# Mutating a minibinder against the copper chaperone PCu(A)C

Target, PCu(A)C from a Gammaproteobacteria bacterium (possibly one domain of the protein): MKSRNLIITSFFLVLFSLNQASAGEHITIHNAWLREAPPAIKVMAGYLQIENTSDKALILISAESSEFERIEFHLSTTKDGIARMQQQDEIVIAPNTTFTFKPGSYHLMLFNNTVPMREGKSTSIKLNFDSGDTHEFDAIVKKSDSNNAHQHHNHH

Starting binder, 66 residues: MEELKEELLRLLKKIKTEEEFEEFMKKYKKASKKEKEHIIAEYLFGTQYKDPNEFLAKLLEREKKE

Co-folded model of the target and the binder:
Amino acid sequence: MKSRNLIITSFFLVLFSLNQASAGEHITIHNAWLREAPPAIKVMAGYLQIENTSDKALILISAESSEFERIEFHLSTTKDGIARMQQQDEIVIAPNTTFTFKPGSYHLMLFNNTVPMREGKSTSIKLNFDSGDTHEFDAIVKKSDSNNAHQHHNHH
Amino acid sequence: MEELKEELLRLLKKIKTEEEFEEFMKKYKKASKKEKEHIIAEYLFGTQYKDPNEFLAKLLEREKKE
């Protein structure tokens, strides 16, 4: 009976689709932002929190955006009293934890933006995991406080 | 190389004269694209550099003149 075989095939496709979709539900992104860079500079820093609500470690291996040529993971450290950044090939996010990218620690370095990145602009970033899973989120560009913080709003 | 990048970072911290800047530029121009990008990133987001806009503008302009 041809119609029974067709129904069984459809049912398998629906089940398969649902299983793949549930894998990404264990990742939540919080407080994602990019630090606005001077206009001539095509390098930006990015910060966020990645919450892993699953019982398994997640291995973040790369990130990408259509509005940047390249994204790298970096850790700021101090070696012999000298601060420096070290590129990280991967980020391990332990089960049931939140991994934090913040100034002075882990951060994204975003290179060669293809469009202007001004305060208030939103840009999309996709995270790639070693499992083949991906997670996409929006980050907002925020102004550096050092540029304008005290000149126009100070009182006498 | 990592050694060239580290040398450039050390020179960068010591620049006070035009001669010191030219010494830095001579080595910087030999760096790879990725090494140059990392030097710019370190200068912009490092904790100890003043007036990053003026210096980085000078750096980019001088690279063009070779």

The target site comprised a strand surface, including Val43, Arg70, Glu72, Ala83 to Met85, Met109 and Phe111, and neighbouring loops bearing Pro38, Ile41 and Asn112. The binder met it mainly through helix 3, with helix 4 lying against the Pro38–Ile41 loop. All structures and outcomes here were predicted by a model, and no binding was measured.

Each round mutated the current lead, initially the starting binder, and was compared with it.

## Round 1: Leu56→Gln

Leu56→Gln was predicted to diminish binding. Leu56, on binder helix 4, had rested against target Ile41, and with glutamine the model found no reliable binding arrangement. A polar amide was probably a poor partner for that hydrocarbon side chain. The starting binder remained the lead.

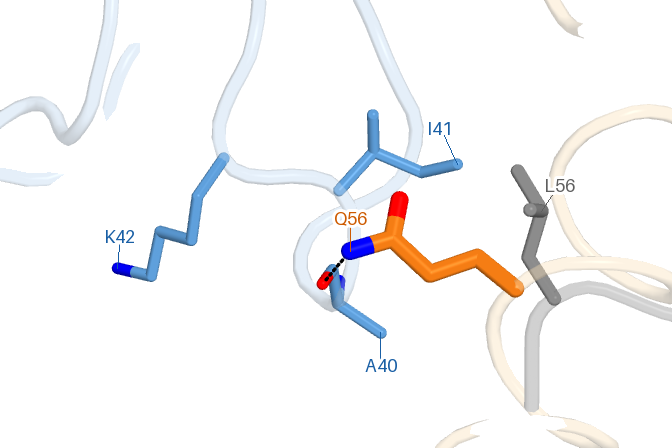
Leu56→Gln near target Ala40, Ile41 and Lys42, with the old side chain gray, the new one orange and target residues blue. Dashes in these pictures mark polar contacts in a single prediction; the description keeps to bonds found in a majority of the models.

## Round 2: Lys13→Glu/Glu42→Gln

With Lys13→Glu/Glu42→Gln, predicted affinity was higher. On helix 1, Lys13 had only grazed target Ile82 and Ala83, whereas Glu13 lay against Ile82 and formed a salt bridge with target Arg84. On helix 3, Gln42 kept the hydrogen bond to the target's Met85 backbone, added one to Ala83, and shifted its packing from Met85 to Arg84. Either mutation might have helped, and both were carried forward.

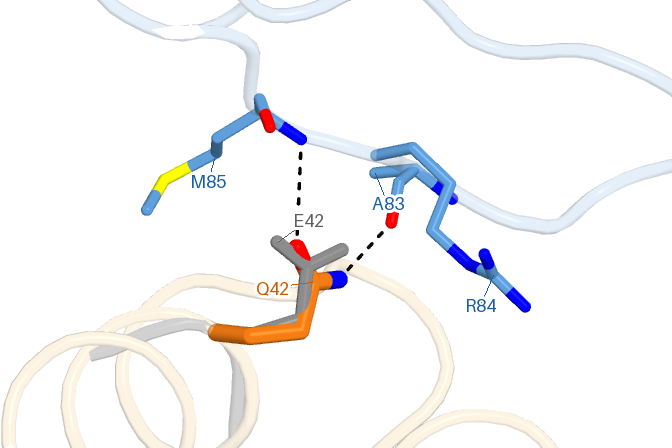
Glu42→Gln beside target Ala83, Arg84 and Met85.

## Round 3: Glu13→Lys/His38→Arg/Thr47→Lys

The Glu13→Lys/His38→Arg/Thr47→Lys variant was far less likely to bind, by the model, which could not place it with any certainty. It gave up the acid paired with target Arg84 and replaced helix 3's His38, which had hydrogen-bonded to target Glu72 and touched Phe111. Loop residue Thr47 had merely brushed target Ala83. The loss could not be assigned to one mutation, and the lead stood.

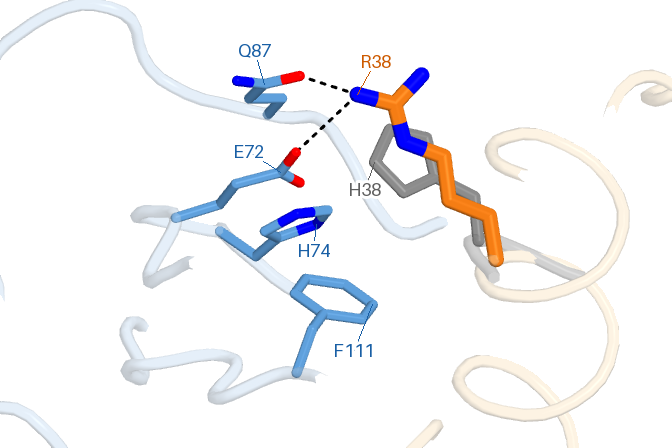
His38→Arg among target Glu72, His74, Gln87 and Phe111.

## Round 4: Met25→Glu/Ala41→Lys/Glu54→Gln

Met25→Glu/Ala41→Lys/Glu54→Gln was predicted to diminish binding sharply, leaving no dependable model of the complex. Met25 (helix 2) and Glu54 (helix 4) had made no lasting target contact, while Ala41 (helix 3) sat just against target Val43, Met85, Met109 and Phe111. A long, charged lysine plausibly did not fit that hydrophobic space, though it was not tested alone. All three were discarded.

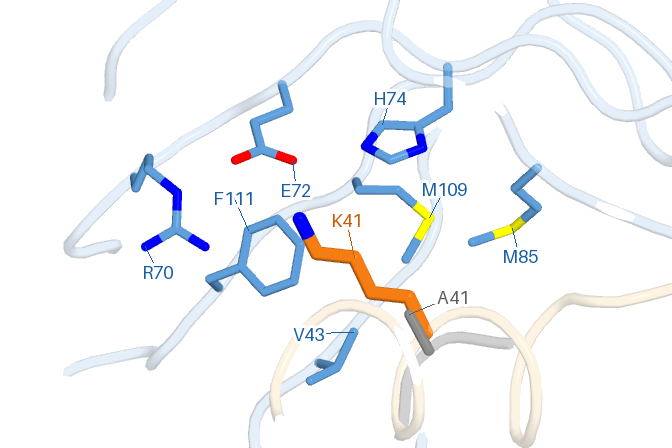
Ala41→Lys, with the variant laid onto the earlier design's pose, near target Val43, Met85, Met109 and Phe111.

## Round 5: Gln48→Phe/Asn53→Trp/Leu56→Tyr

Predicted affinity fell with Gln48→Phe/Asn53→Trp/Leu56→Tyr. On helix 4, Trp53 kept asparagine's contact with target Pro38 and also reached Ile41, which Tyr56 still touched. However, loop residue 48 lost its faint contact with target Gly81, and binder Leu44 left Pro38. The bulky rings may have shifted the binder, and none was kept.

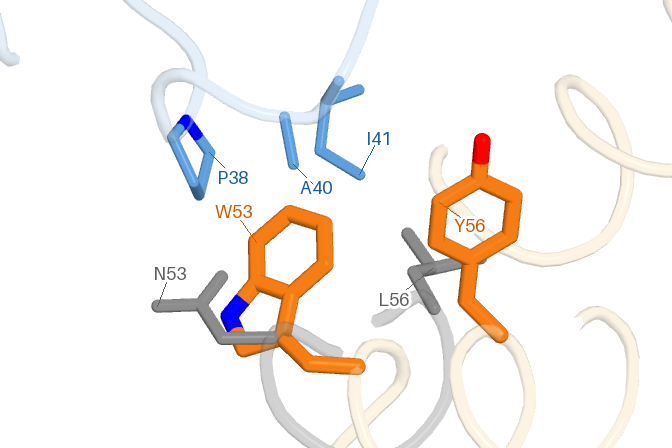
Asn53→Trp and Leu56→Tyr by target Pro38, Ala40 and Ile41.

## Round 6: Gln42→Glu/Phe45→Tyr

Gln42→Glu/Phe45→Tyr left predicted affinity about the same. On helix 3, Tyr45 retained phenylalanine's contacts with target Val43, Met44, Ala45 and Met109, reached Arg35, and hydrogen-bonded to the Val43 backbone. Binder Ala41 settled against Met109, while Glu42 lost the bond to the target's Ala83 backbone. The new contacts brought no net benefit, so the lead was unchanged.

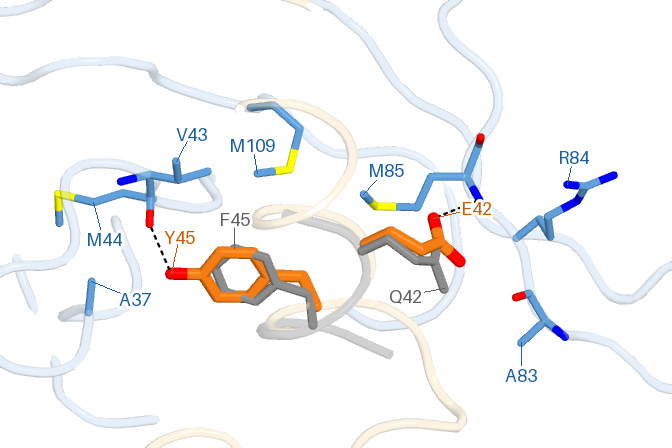
Phe45→Tyr and Gln42→Glu with target Val43, Met44, Met109 and Ala83 to Met85.

## Round 7: Glu6→Arg/Gln42→Met/Leu60→Lys

The model rated Glu6→Arg/Gln42→Met/Leu60→Lys less likely to bind. Arg6, on helix 1, lost glutamate's salt bridge with target Arg84. Met42 lay along target Ala83 to Met85 without glutamine's backbone hydrogen bonds, and helix 4's residue 60 moved from target Ala40 to Ile41. Binder Ala41 gained target Met109 while Phe45 lost Val43. The missing polar contacts were a plausible cause, and the variant was dropped.

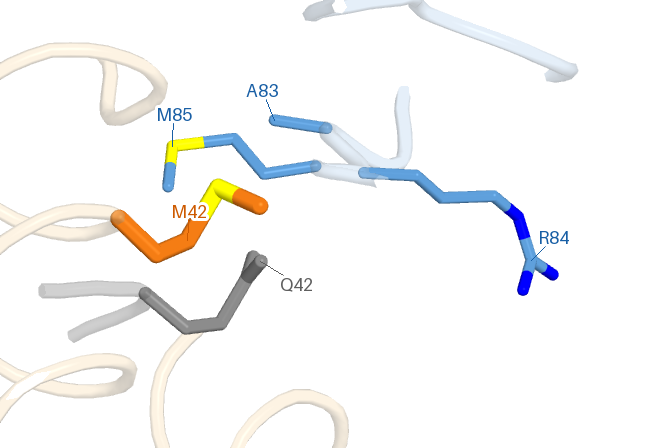
Gln42→Met alongside target Ala83, Arg84 and Met85.

## Round 8: Glu37→Phe

For Glu37→Phe, predicted affinity was much lower, and no trustworthy complex emerged. Despite lying near the like-charged target Glu69, helix 3's Glu37 had formed a salt bridge with target Arg70, hydrogen-bonded to Asn112 and leaned on Phe111. Phenylalanine could supply neither polar interaction, which probably explained the loss. Glu37 stayed.

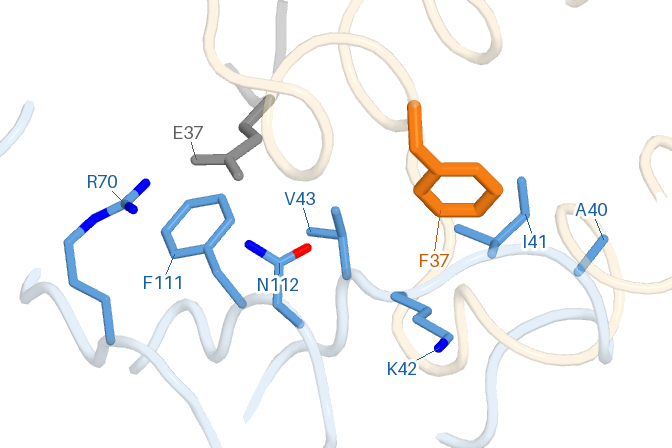
Glu37→Phe, with the variant laid onto the earlier design's pose, near target Arg70, Phe111 and Asn112.

## Round 9: Glu37→Gln/Ile40→Ser

Glu37→Gln/Ile40→Ser was predicted to diminish binding greatly, again without a credible docked arrangement. Glutamine preserved glutamate's shape but lacked the charge to pair with target Arg70. Serine removed helix 3's Ile40, which had lightly touched target Ile41 and Val43. Together with round 8, this suggested that the charge mattered, although Ser40 may have contributed. Neither was retained.

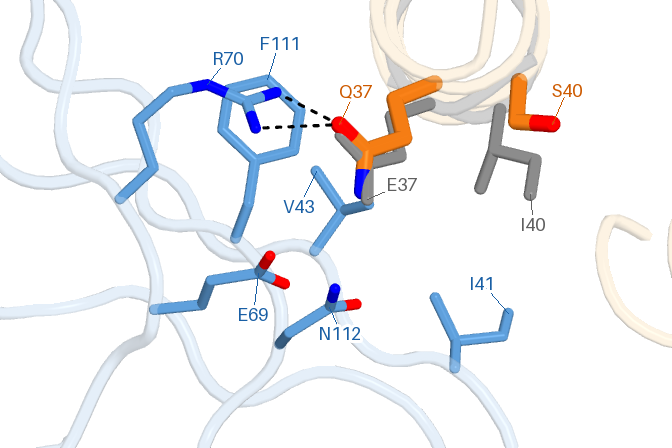
Glu37→Gln and Ile40→Ser near target Ile41, Val43, Arg70 and Asn112.

## Round 10: Gln42→Glu

Alone, Gln42→Glu made no appreciable difference to predicted affinity. Glutamate lost the hydrogen bond to the target's Ala83 backbone but kept that to Met85, and rested on Met85 instead of Arg84. The lead kept Gln42, but the equivalence pointed to Glu13 as the source of the gain in round 2.

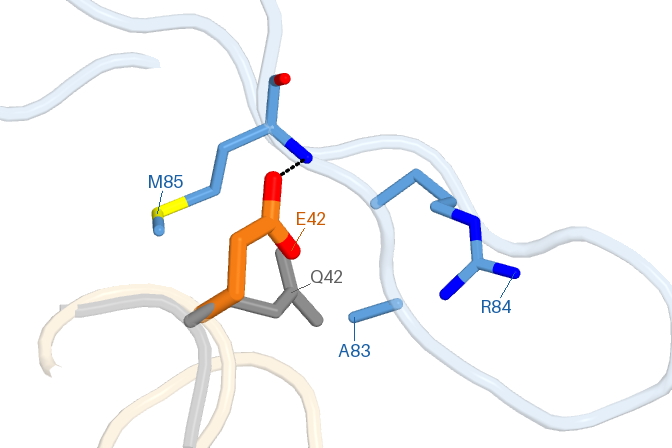
Gln42→Glu next to target Ala83, Arg84 and Met85.

## Round 11: Gln42→Leu

Gln42→Leu lowered predicted affinity. Leucine covered target Ala83 to Met85 but could not hydrogen-bond to their backbone. Elsewhere, binder Glu13 lost its salt bridge with target Arg84, and Leu44 lost target Pro38. As with methionine, nonpolar contact seemed a poor substitute for bonding to the exposed strand, so Gln42 remained.

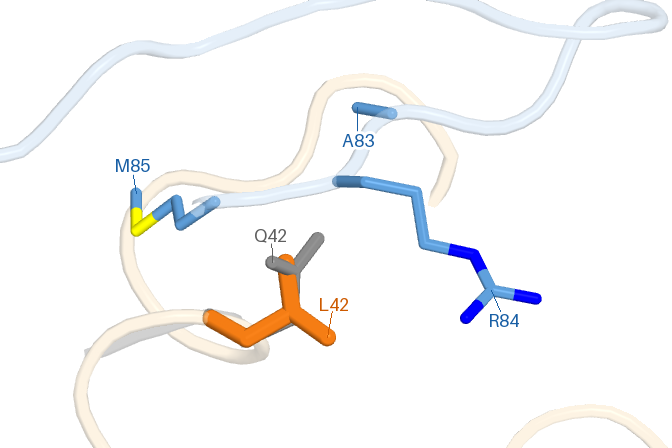
Gln42→Leu against target Ala83, Arg84 and Met85.

## Round 12: His38→Arg/Gln42→Glu/Leu60→Glu

By the model, His38→Arg/Gln42→Glu/Leu60→Glu was much less likely to bind, and its placement was uncertain. Since Glu42 alone had been neutral, suspicion fell on losing His38 beside target Glu72 and Phe111, or on putting a charge where Leu60 had met target Ala40. The lead was kept.

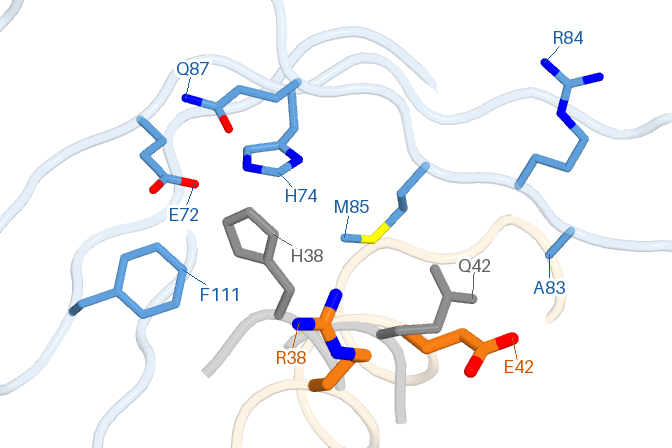
His38→Arg and Gln42→Glu with target Glu72, Phe111 and Ala83 to Met85.

## Round 13: Leu9→Ser/Gln42→Glu

Leu9→Ser/Gln42→Glu was predicted to diminish binding. On helix 1, Leu9 had lain against target Arg84, whereas the short serine made no persistent contact. Glu42 behaved as in round 10, so the likely cost was the loss of leucine's cover over the arginine, whose stem is nonpolar. The pair was set aside.

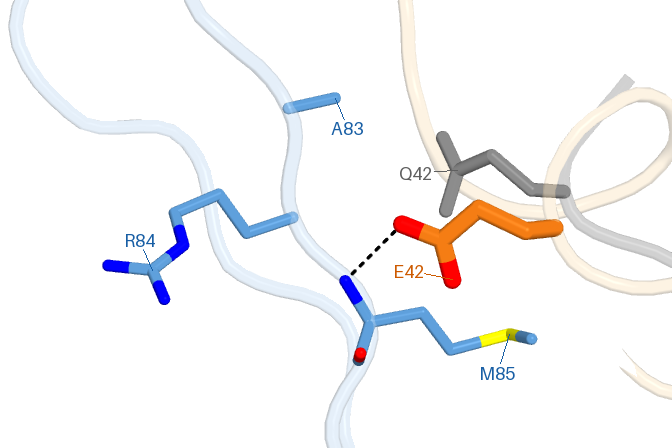
Gln42→Glu by target Ala83, Arg84 and Met85.

## Round 14: Glu13→Asp

Glu13→Asp was predicted to boost binding. The shorter acid only skimmed target Ile82 and, in this prediction, lacked the salt bridge with Arg84. Meanwhile, binder Gln48 gained a hydrogen bond to the target's Ala83 backbone. A small repositioning may have helped, but the contacts did not fully explain the gain. This variant became the current lead.

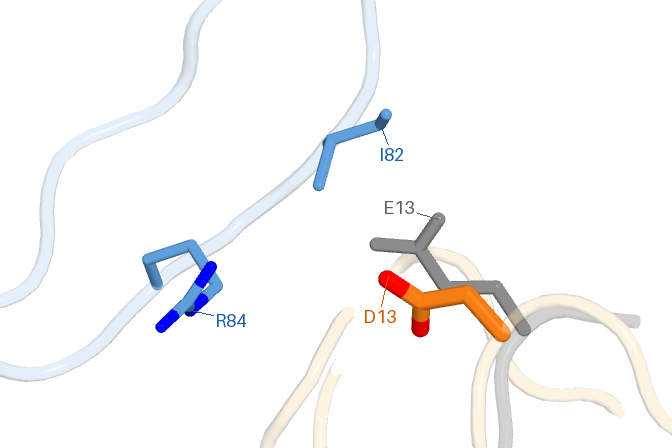
Glu13→Asp near target Ile82 and Arg84.

## Round 15: His38→Arg

With His38→Arg alone, predicted affinity was far lower and the model settled on no reliable complex. Arginine could in principle pair with target Glu72, but its length and charge probably suited a spot near target Arg70 and Phe111 less well than the compact histidine ring. This mutation could have accounted for the losses in rounds 3 and 12. His38 stayed.

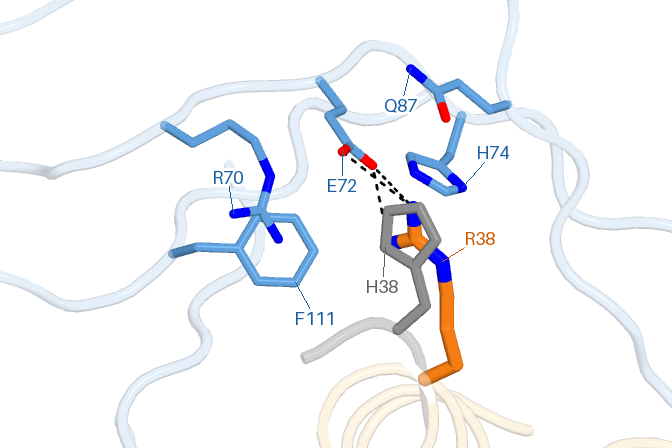
His38→Arg amid target Arg70, Glu72, His74, Gln87 and Phe111.

## Round 16: His38→Arg/Gln42→Glu/Gly46→Ile

His38→Arg/Gln42→Glu/Gly46→Ile was also far less likely to bind, by the model, and had no convincing placement. Loop residue Gly46 had been in marginal contact with target Ala83, where isoleucine added bulk. Any effect of that was masked by the replacement of His38 at target Glu72. The lead did not change.

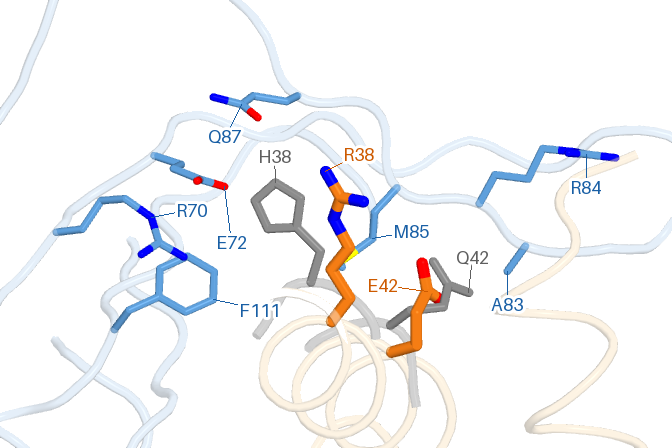
His38→Arg and Gln42→Glu near target Arg70, Glu72, Phe111 and Ala83 to Met85.

## Round 17: Gln48→Glu

Predicted affinity was lower for Gln48→Glu. The loop glutamine had touched target Ile82 and hydrogen-bonded to the Ala83 backbone, while glutamate held no stable contact. An amide can donate a hydrogen bond and a carboxylate cannot, which may explain the difference. Gln48 was retained.

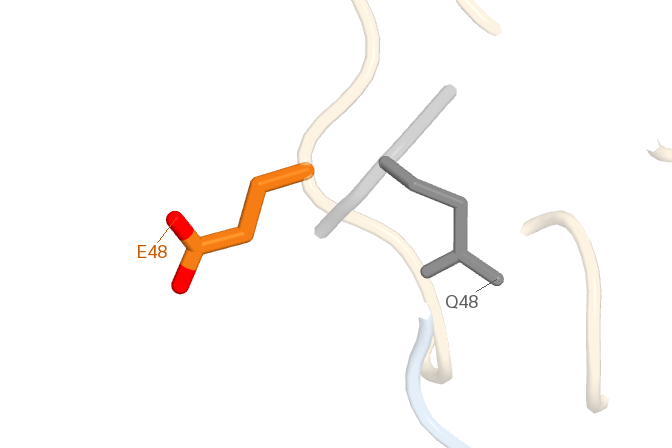
Gln48→Glu, with the old binder laid onto the new pose and no target residue close enough to be drawn.

## Round 18: Gln42→Glu/Leu44→Met/Phe45→Leu

Gln42→Glu/Leu44→Met/Phe45→Leu, all on helix 3, raised predicted affinity. Binder residue 44 moved from target Pro38 to Val43. Leu45 gave up target Arg35 and Met44, kept Ala45 and Met109, and gained Met85 and His107. Binder Ala41 also met Met109, and Glu42 still bonded to the Met85 backbone. Because Glu42 had earlier been neutral, a closer hydrophobic fit from Met44, Leu45 or both was the likely cause. All three entered the lead.

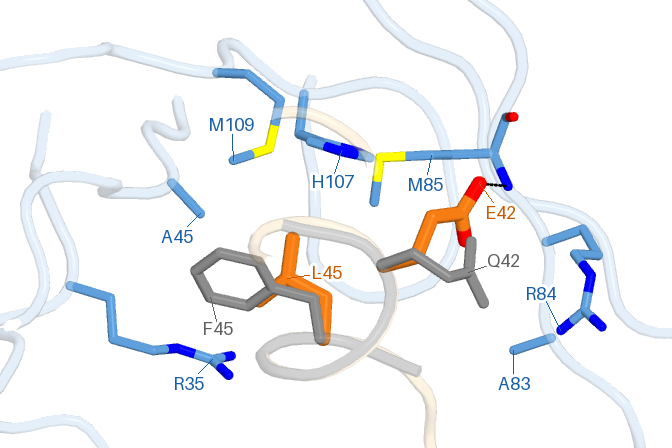
Phe45→Leu and Gln42→Glu with target Ala45, Arg84, Met85, His107 and Met109.

## Round 19: Asp13→Lys/Gln48→Tyr

Asp13→Lys/Gln48→Tyr was predicted to diminish binding severely. In the current lead, Asp13 did form a salt bridge with target Arg84; lysine lost it and only brushed Ile82 and Ala83. Tyr48 left those two target residues, and the Ala83 hydrogen bond, for Arg35. Binder Leu9, His38 and Ile40 also lost contacts, suggesting a wider shift that either mutation could have caused. Neither was adopted.

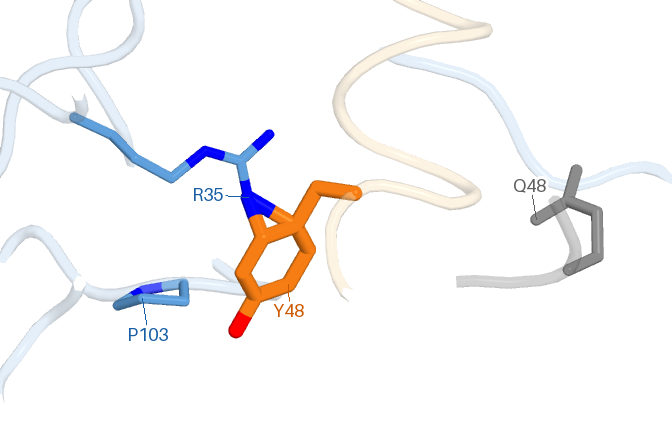
Gln48→Tyr, with the old binder laid onto the new pose, near target Arg35 and Pro103.

## The final design

The round 18 lead was the best overall: MEELKEELLRLLDKIKTEEEFEEFMKKYKKASKKEKEHIIAEYMLGTQYKDPNEFLAKLLEREKKE

It differed from the start by Lys13→Asp/Leu44→Met/Phe45→Leu, with position 42 back at glutamate. Its predicted affinity was much higher than the starting binder's, and the model was confident in its interface.

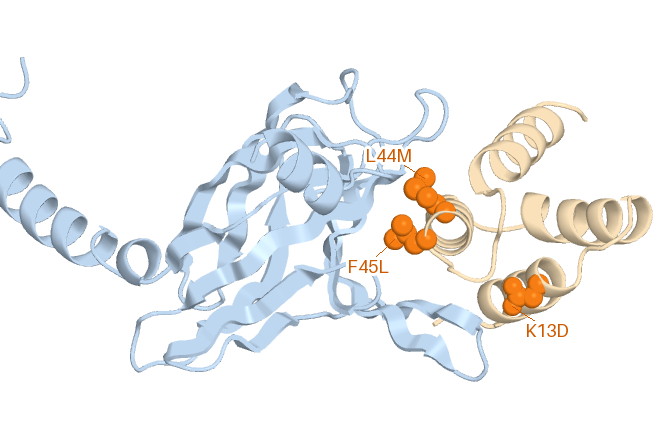
The final complex, with the target pale blue, the binder pale orange and side chains that differ from the start as orange spheres.

## What this target wants from a binder

The predictions favored polar anchors on helix 3: Glu37 facing target Arg70 and Asn112, and His38 against target Glu72 and Phe111. Beside them, they favored a small Ala41 and aliphatic Met44 and Leu45 over the patch formed by target Val43, Ala45, Met85 and Met109.

Along target Ile82 to Met85, the model preferred hydrogen bonds to the backbone, from Glu or Gln at binder position 42 and Gln at 48. Target Arg84 was best served by Leu9 and an acid at 13, preferably aspartate. On helix 4, Leu56 suited target Ile41.

The predictions argued against arginine at binder position 38, removing the acid at 37, nonpolar residues at 42, glutamate at 48 and glutamine at 56. With less certainty, since they came in combinations, they also disfavored serine at 9, lysine at 13 or 41, and aromatic rings at 48.